The target was a DUF3757 domain-containing protein from Pseudomonas.

Target sequence: MRKGSIGLVSAISLILSFSASAGPSWISLDETKDGLKWEAKPGSFEFSTNRNKVSVAVIAGRVVNSKTSDIALYKWYVSAADCSKKMGKLVSLGVDGEYQFDNDFMYGSGSVASSVAEFICAVADNNIKKAEGKSL

Starting minibinder sequence: DSETTRRIRAALRIIDRLERRFDRMYDRAERRGGSPRAERAKALLEFLLEILFKMKIRLKMMLPRD

Co-folded model of the target and the binder:
Amino acid sequence: MRKGSIGLVSAISLILSFSASAGPSWISLDETKDGLKWEAKPGSFEFSTNRNKVSVAVIAGRVVNSKTSDIALYKWYVSAADCSKKMGKLVSLGVDGEYQFDNDFMYGSGSVASSVAEFICAVADNNIKKAEGKSL
Amino acid sequence: DSETTRRIRAALRIIDRLERRFDRMYDRAERRGGSPRAERAKALLEFLLEILFKMKIRLKMMLPRD
Repeated sequence: MRKGSIGLVSAISLILSFSASAGPSWISLDETKDGLKWEAKPGSFEFSTNRNKVSVAVIAGRVVNSKTSDIALYKWYVSAADCSKKMGKLVSLGVDGEYQFDNDFMYGSGSVASSVAEFICAVADNNIKKAEGKSL
Repeated sequence: DSETTRRIRAALRIIDRLERRFDRMYDRAERRGGSPRAERAKALLEFLLEILFKMKIRLKMMLPRD
């Protein structure tokens, strides 16, 4: 049994998690049968630009292994263009902003990447509608 | 495609086997107590298990939900 992964890594990861988890409960995005859970940090949504000056929608998130309590932290983003197309690339960054990997997504495909991207794009759309309503 | 999916699933099976092996090695090191050598072995195994966890996340995100 991986007691040490939870005990030792959890002590260091809990310091980082304590810093990140001061707010409300994490939002469930998707999970797999083997107990991996993708979750978004509430209130973390932002619009930004990437290195190529492309407009992106960003959230902070994590993947939890529910069997071991191991946690991996990420920032995920989708470009505004890909949100409009409902398909494209979901990009995973480390907490330091370093590129880790990306995945193709397509709305309705049933992949985890699509579940995460659909959430990001839905939050982005909601924030745009709020901004337009306030601007009159 | 189905060939890419089969290769990803094969890689995930290898990751699962390595995780089980490293878990057993970790448990053996823990039973030996808190010697500096045992603690270094546990730290290395935790690092390797973290790498495997991140590789599993990447591969799982490429597949349809199971």

All structures were predicted, and each effect was inferred by comparing modelled interfaces rather than measured.

## Variant 1

The binder received E19A+E30K+R65L. E19 and E30 made little or no contact, whereas R65, in the C-terminal tail, formed a salt bridge with target D30 and hydrogen bonds with S115 and the G110 backbone. The variant scored below the starting design, which remained the current lead. L65 stayed against D30 and G110 but lost both polar side-chain links, perhaps without enough compensation from new contacts at binder K56 and K60.

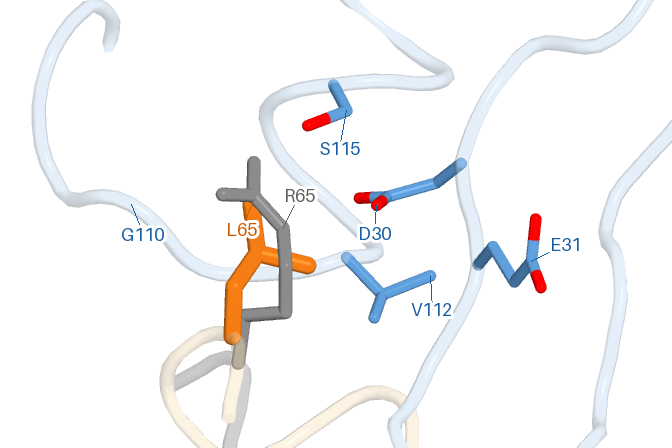
R65L near target D30, G110 and S115, with the old side chain gray, the new one orange and target residues blue. Dashes in these pictures mark polar contacts in a single prediction; some don't hold up in repeat predictions, and the text doesn't count them.

## Variant 2

F53M+P64E replaced a second-helix phenylalanine resting on target N65, D70, I71 and A72, and a tail proline grazing G110 and S111. The pair was predicted to be severely damaging, and no reliable binding mode emerged. Loss of the broad ring or of proline's backbone restraint could have been responsible.

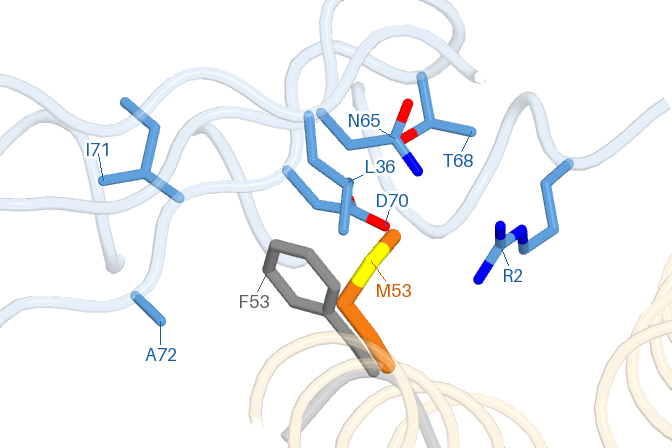
F53M near target N65, D70, I71 and A72, overlaid on the earlier pose.

## Variant 3

In D27N+K60H+D66H, binder D27 had only brushed target R2, K60 had paired with D34 and leaned on W38, and D66 had contacted T32 and K33. The edits were predicted to be tolerated but were not retained. H60 hydrogen-bonded to D34 and lay against T32, L36 and W38, possibly offsetting the lost salt bridge and the disengagement of residue 66.

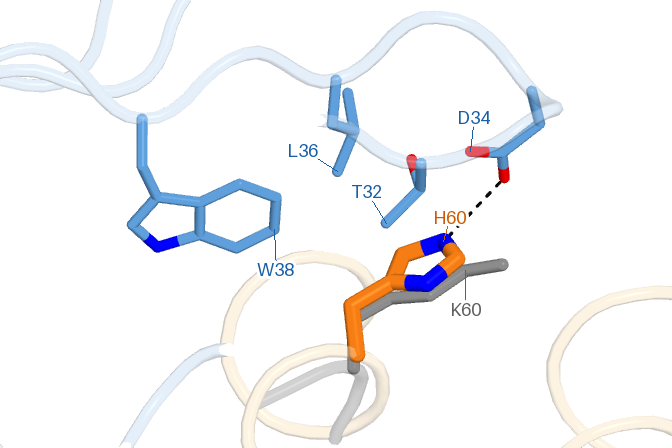
K60H among target T32, D34, L36 and W38.

## Variant 4

P64Y+R65K altered the tail where it skimmed target G110 and S111 and paired with D30. This variant scored far below the current lead and could not be docked with confidence. Lysine preserved the positive charge, so the cause may have been the missing proline or the loss of arginine's particular geometry.

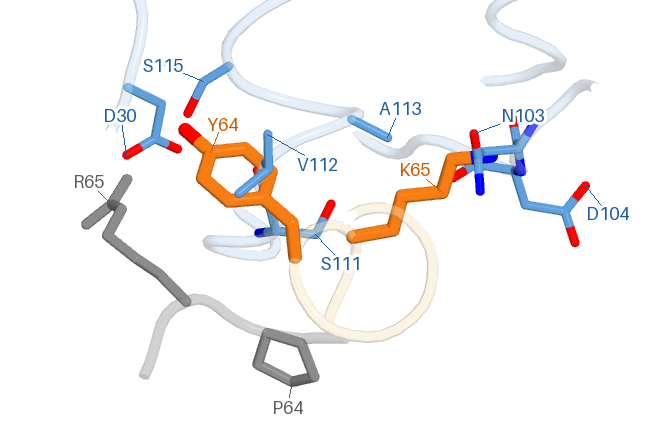
P64Y+R65K near target D30, S111 and V112, overlaid on the earlier pose.

## Variant 5

E30A+M62I+L63M changed three peripheral binder residues, which lightly touched target K3, N103, and S111 and V112, respectively. The combination was predicted to be damaging. A30 made no persistent contact, while I62 and M63 remained at the margin, so the contacts offered no clear explanation.

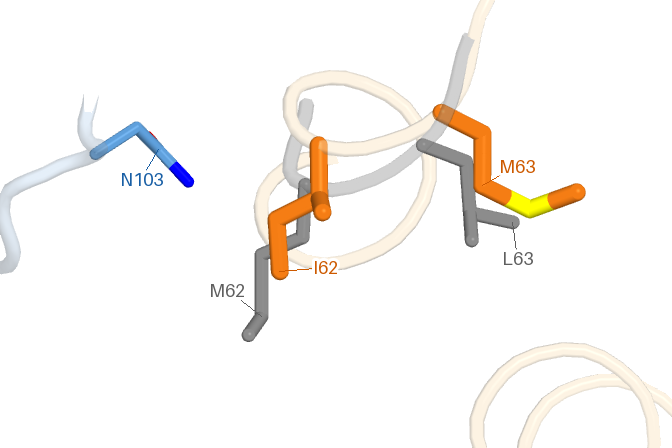
M62I+L63M near target N103.

## Variant 6

D23L+I57T+P64I removed the binder's salt bridge to target R2, an isoleucine seated on W38, V63 and Y74, and the tail proline. A large drop below the current lead followed, with no dependable pose. Small, polar threonine probably suited that hydrophobic patch poorly, although either other edit could have contributed.

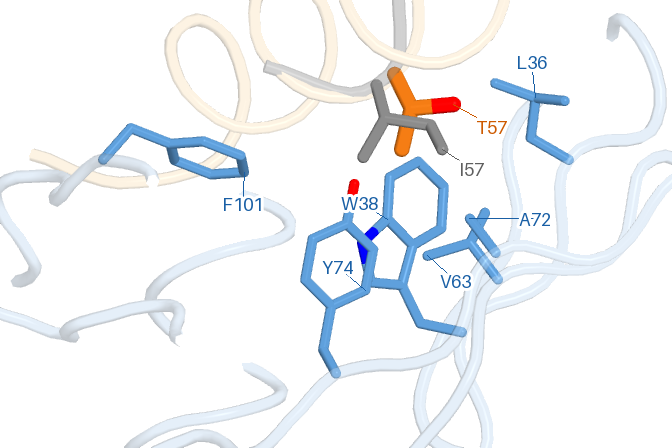
I57T near target W38, V63 and Y74, overlaid on the earlier pose.

## Variant 7

E50M+R58Y acted on the binder's second helix, where E50 had no lasting partner and R58 lay against target F101. The pair was predicted to be advantageous and became the current lead. Y58 rested on both F101 and N103 and gained a backbone hydrogen bond with N103, while M50 just reached I71. A ring plausibly fitted this partly aromatic surface better, though the two edits were not separated.

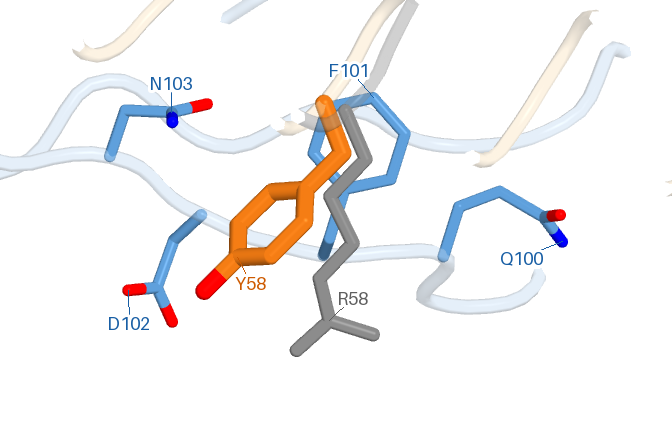
R58Y beside target F101 and N103.

## Variant 8

Before F53M+M61L, binder F53 spanned target L36, V63, N65 and D70–A72, and M61 contacted W38, F101, V112 and A113, with a backbone hydrogen bond to the last. The variant scored far below the current lead. M53 reached only D70 and I71, and L61 kept its neighbors and added N103 but lost the hydrogen bond. Reduced coverage at 53 and branching at 61 were both plausible causes.

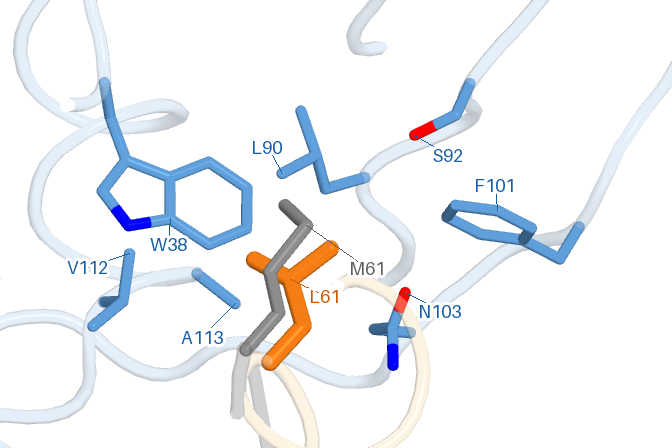
M61L among target W38, F101, N103, V112 and A113.

## Variant 9

E30D+Y58H shortened a binder glutamate that lacked stable contacts and replaced the tyrosine lying on target F101 and N103. The variant scored level with the current lead and was not adopted. H58 no longer packed against N103 but kept the backbone hydrogen bond and the F101 contact, suggesting that a smaller aromatic ring could suffice.

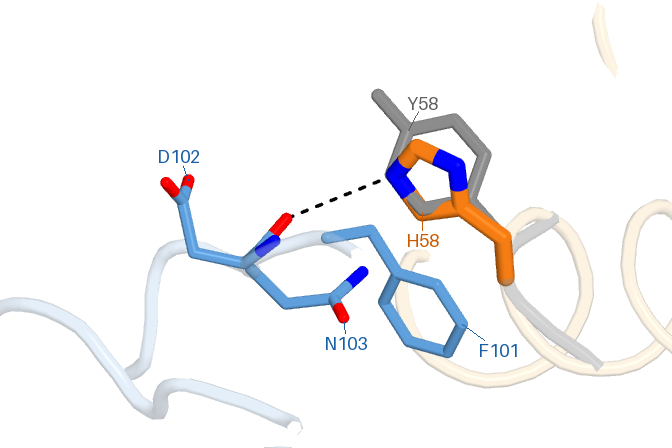
Y58H beside target F101 and N103.

## Variant 10

L49F+K60M exchanged the binder leucine next to target R2 and the lysine that engaged D34 and W38. The prediction was that these edits were damaging. F49 still met R2, and M60 lay along T32, D34, L36 and W38. Unlike lysine or histidine, methionine offered D34 no polar partner, which may have outweighed the extra packing.

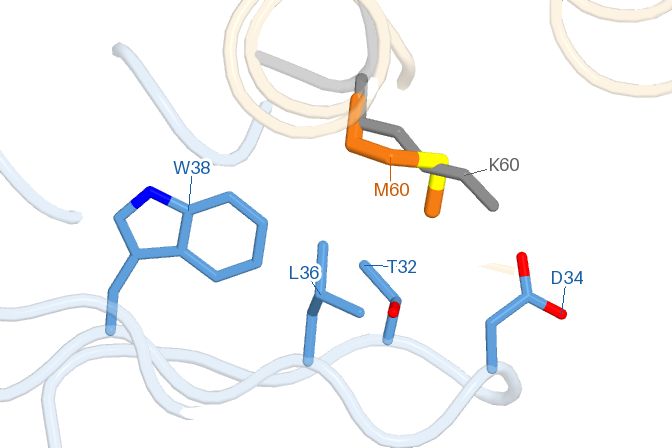
K60M among target T32, D34, L36 and W38.

## Variant 11

I57T+R65N+D66T affected binder contacts with the target's W38, V63 and Y74 patch, with D30 and G110, and with T32 and K33. The set was predicted to be strongly damaging, leaving the placement uncertain. This second collapse involving T57 pointed toward a need for hydrophobic bulk there, although the tail edits confounded the comparison.

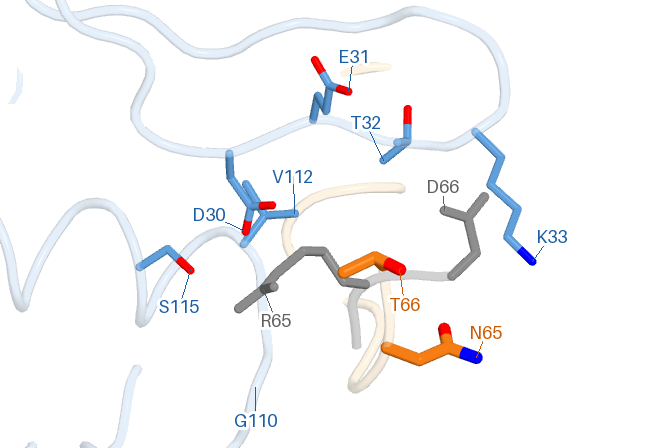
R65N+D66T near target D30, T32 and K33, overlaid on the earlier pose.

## Variant 12

K54Y+L63Q changed two binder residues with only glancing contacts, K54 to target Y74, Q100 and F101, and L63 to G110–V112. The result scored below the current lead. Y54 settled on A72 and Y74 and Q63 stayed peripheral, but binder I57 lost W38, Y58 lost its hydrogen bond with N103, and R65 no longer packed against D30. The added ring may have nudged the helix out of position.

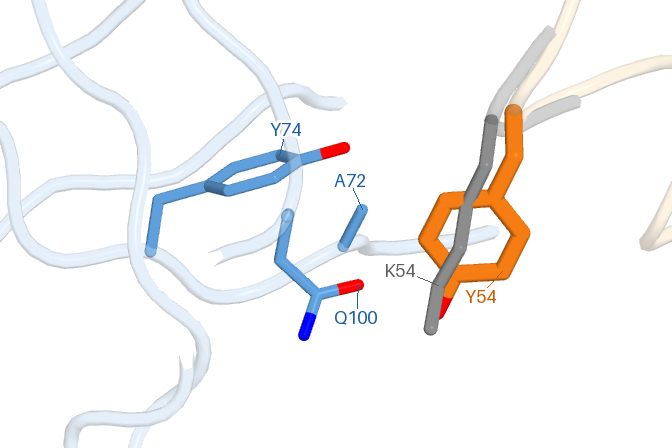
K54Y beside target A72, Y74 and Q100.

## Variant 13

K54Q+M61H+D66E replaced the binder lysine bordering target Y74, the methionine among W38, F101, V112 and A113, and the aspartate at T32 and K33. The variant fell far below the current lead, and no credible complex was obtained. A rigid, polar histidine in the methionine's largely nonpolar site was a likely contributor.

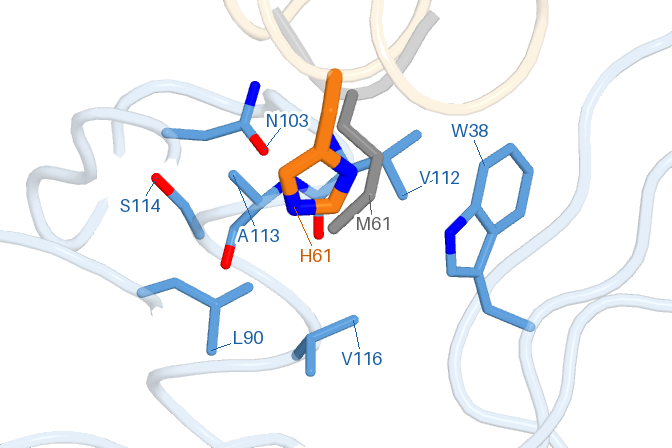
M61H near target W38, V112 and A113, overlaid on the earlier pose.

## Variant 14

In K42P+K54D, binder K42 had no consistent contact, and K54 only skirted target Y74, Q100 and F101. The edits were predicted to be highly damaging, with no well-defined pose. Proline cannot donate a backbone hydrogen bond and aspartate also favors helices poorly, so the second helix itself may have been disturbed.

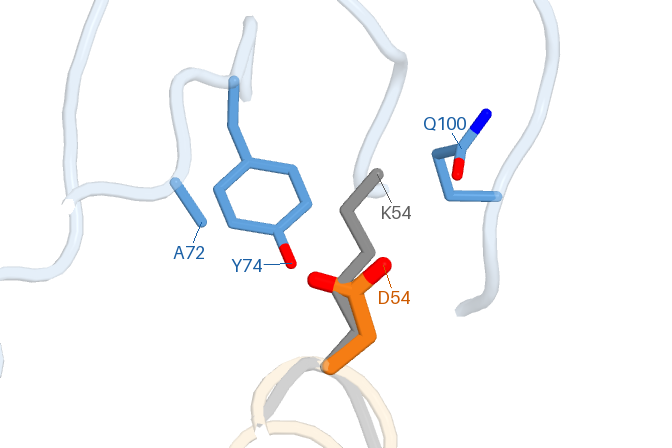
K54D near target A72, Y74 and Q100, overlaid on the earlier pose.

## Variant 15

I57F+D66Q enlarged the binder residue on target W38, V63 and Y74 and neutralized the side chain next to T32 and K33. This pair scored far below the current lead and lacked a trustworthy pose. Together with the threonine variants, it suggested that position 57 needed the right size as well as hydrophobicity.

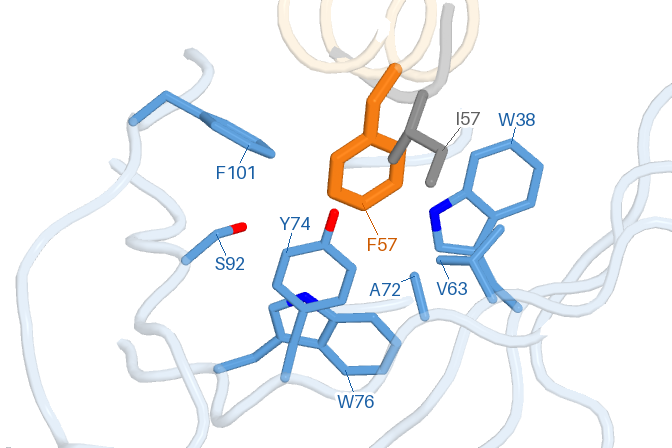
I57F near target W38, V63 and Y74.

## Variant 16

Y26R+M61V+R65H altered the binder tyrosine on target R2, the methionine spanning W38, F101, V112 and A113, and the arginine paired with D30. Severe damage was predicted. R26 left R2, V61 lost F101, V112 and the A113 hydrogen bond, and binder Y58 came away from N103. H65 hydrogen-bonded to D30, E31 and G110, but this apparently could not compensate. Valine was probably too short for its site.

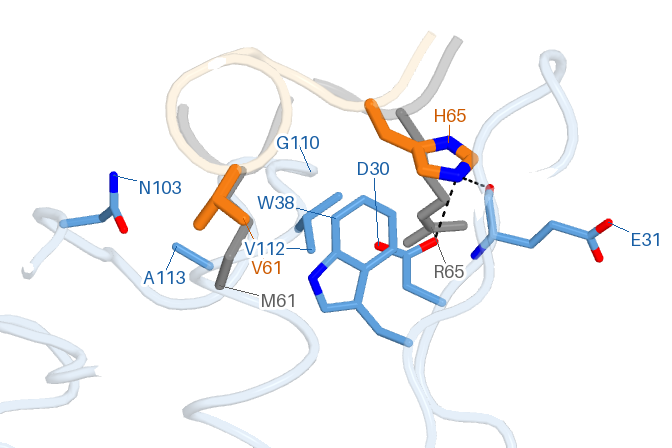
M61V+R65H near target D30, E31, W38, N103 and A113.

## Variant 17

L44F+E46N+R65P changed two second-helix residues with no regular target contact, along with the arginine bonded to target D30 and G110. The variant scored above the current lead and replaced it. F44 and N46 made no steady contact either, while P65 gave up the salt bridge and hydrogen bond and nestled against D30, T32 and V112. Proline may have stiffened the tail in a suitable shape, though indirect effects of the other edits could not be excluded.

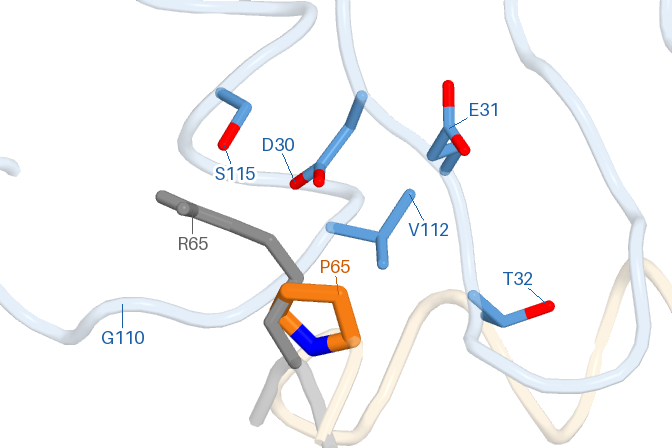
R65P beside target D30, T32 and V112.

## Variant 18

R31A+K56R+K60T involved binder R31, which had no stable partner, K56 on target L36, and K60 at D34 and W38. These edits were predicted to be damaging. R56 took over the D34 salt bridge and T60 lay on T32, L36 and W38, but binder P65 lost D30 and T32, and L63 lost a backbone hydrogen bond with V112. Relocating the charge may have shifted the tail.

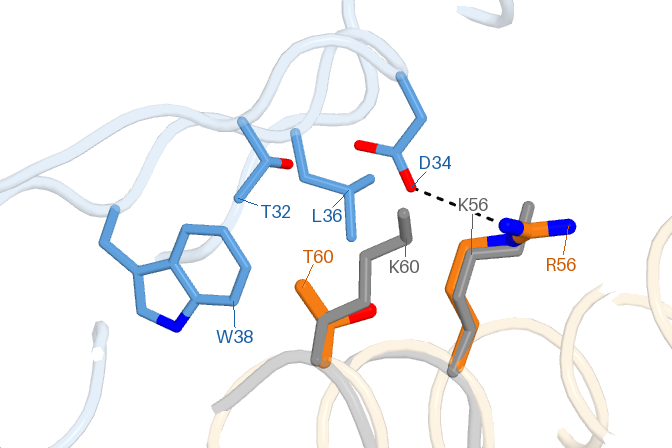
K56R+K60T near target T32, D34, L36 and W38.

## Variant 19

Y58R+K60R+P65R placed arginine at the binder positions facing target F101 and N103, D34 and W38, and D30, T32 and V112. It scored below the current lead. R60 kept the D34 salt bridge and R65 regained its original bonds, but R58 lost N103. Since two edits reversed earlier ones, the result was consistent with rings at 58 and 65 serving better than extra charge.

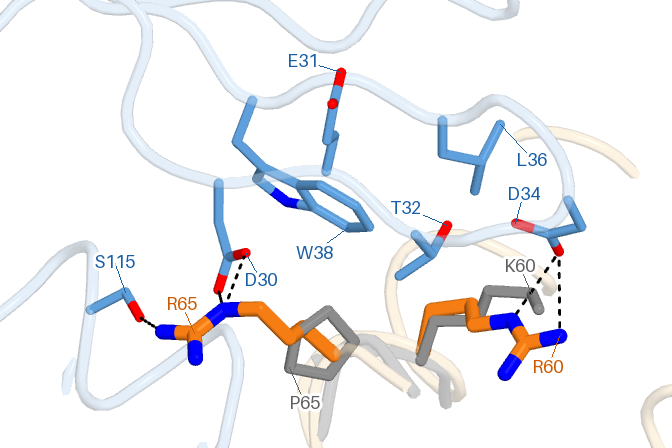
K60R+P65R near target D30, T32, D34 and W38.

## Final design

Variant 17 was the best overall, carrying L44F+E46N+E50M+R58Y+R65P. It scored far above the starting design, with a confidently predicted interface.

Final sequence: DSETTRRIRAALRIIDRLERRFDRMYDRAERRGGSPRAERAKAFLNFLLMILFKMKIYLKMMLPPD

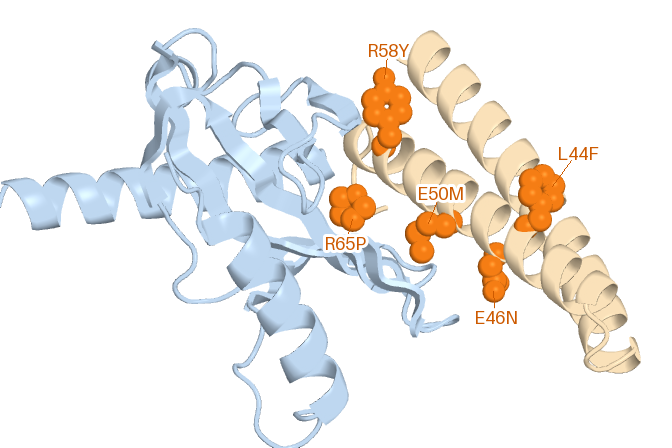
The final complex, with the target pale blue, the binder pale orange and side chains differing from the start as orange spheres.

The predictions favored a helix presenting three well-fitted hydrophobic side chains: F53 across target L36, V63, N65 and D70–A72, I57 on W38, V63 and Y74, and M61 on W38, F101 and A113. Around these, they favored tyrosine or histidine at binder 58 for target F101 and N103, and lysine or histidine at 60 as a polar partner for D34, with K56 resting on L36. In the tail, the preferred design used the L63 backbone to bond with target V112 and a proline at 65 to cover D30, T32 and V112.

The models disfavored every variant that replaced binder F53, K54, I57, M61, L63 or P64, as well as those with methionine or threonine at 60 or proline at 42. Because edits always came in groups, these position-specific preferences remained inferences.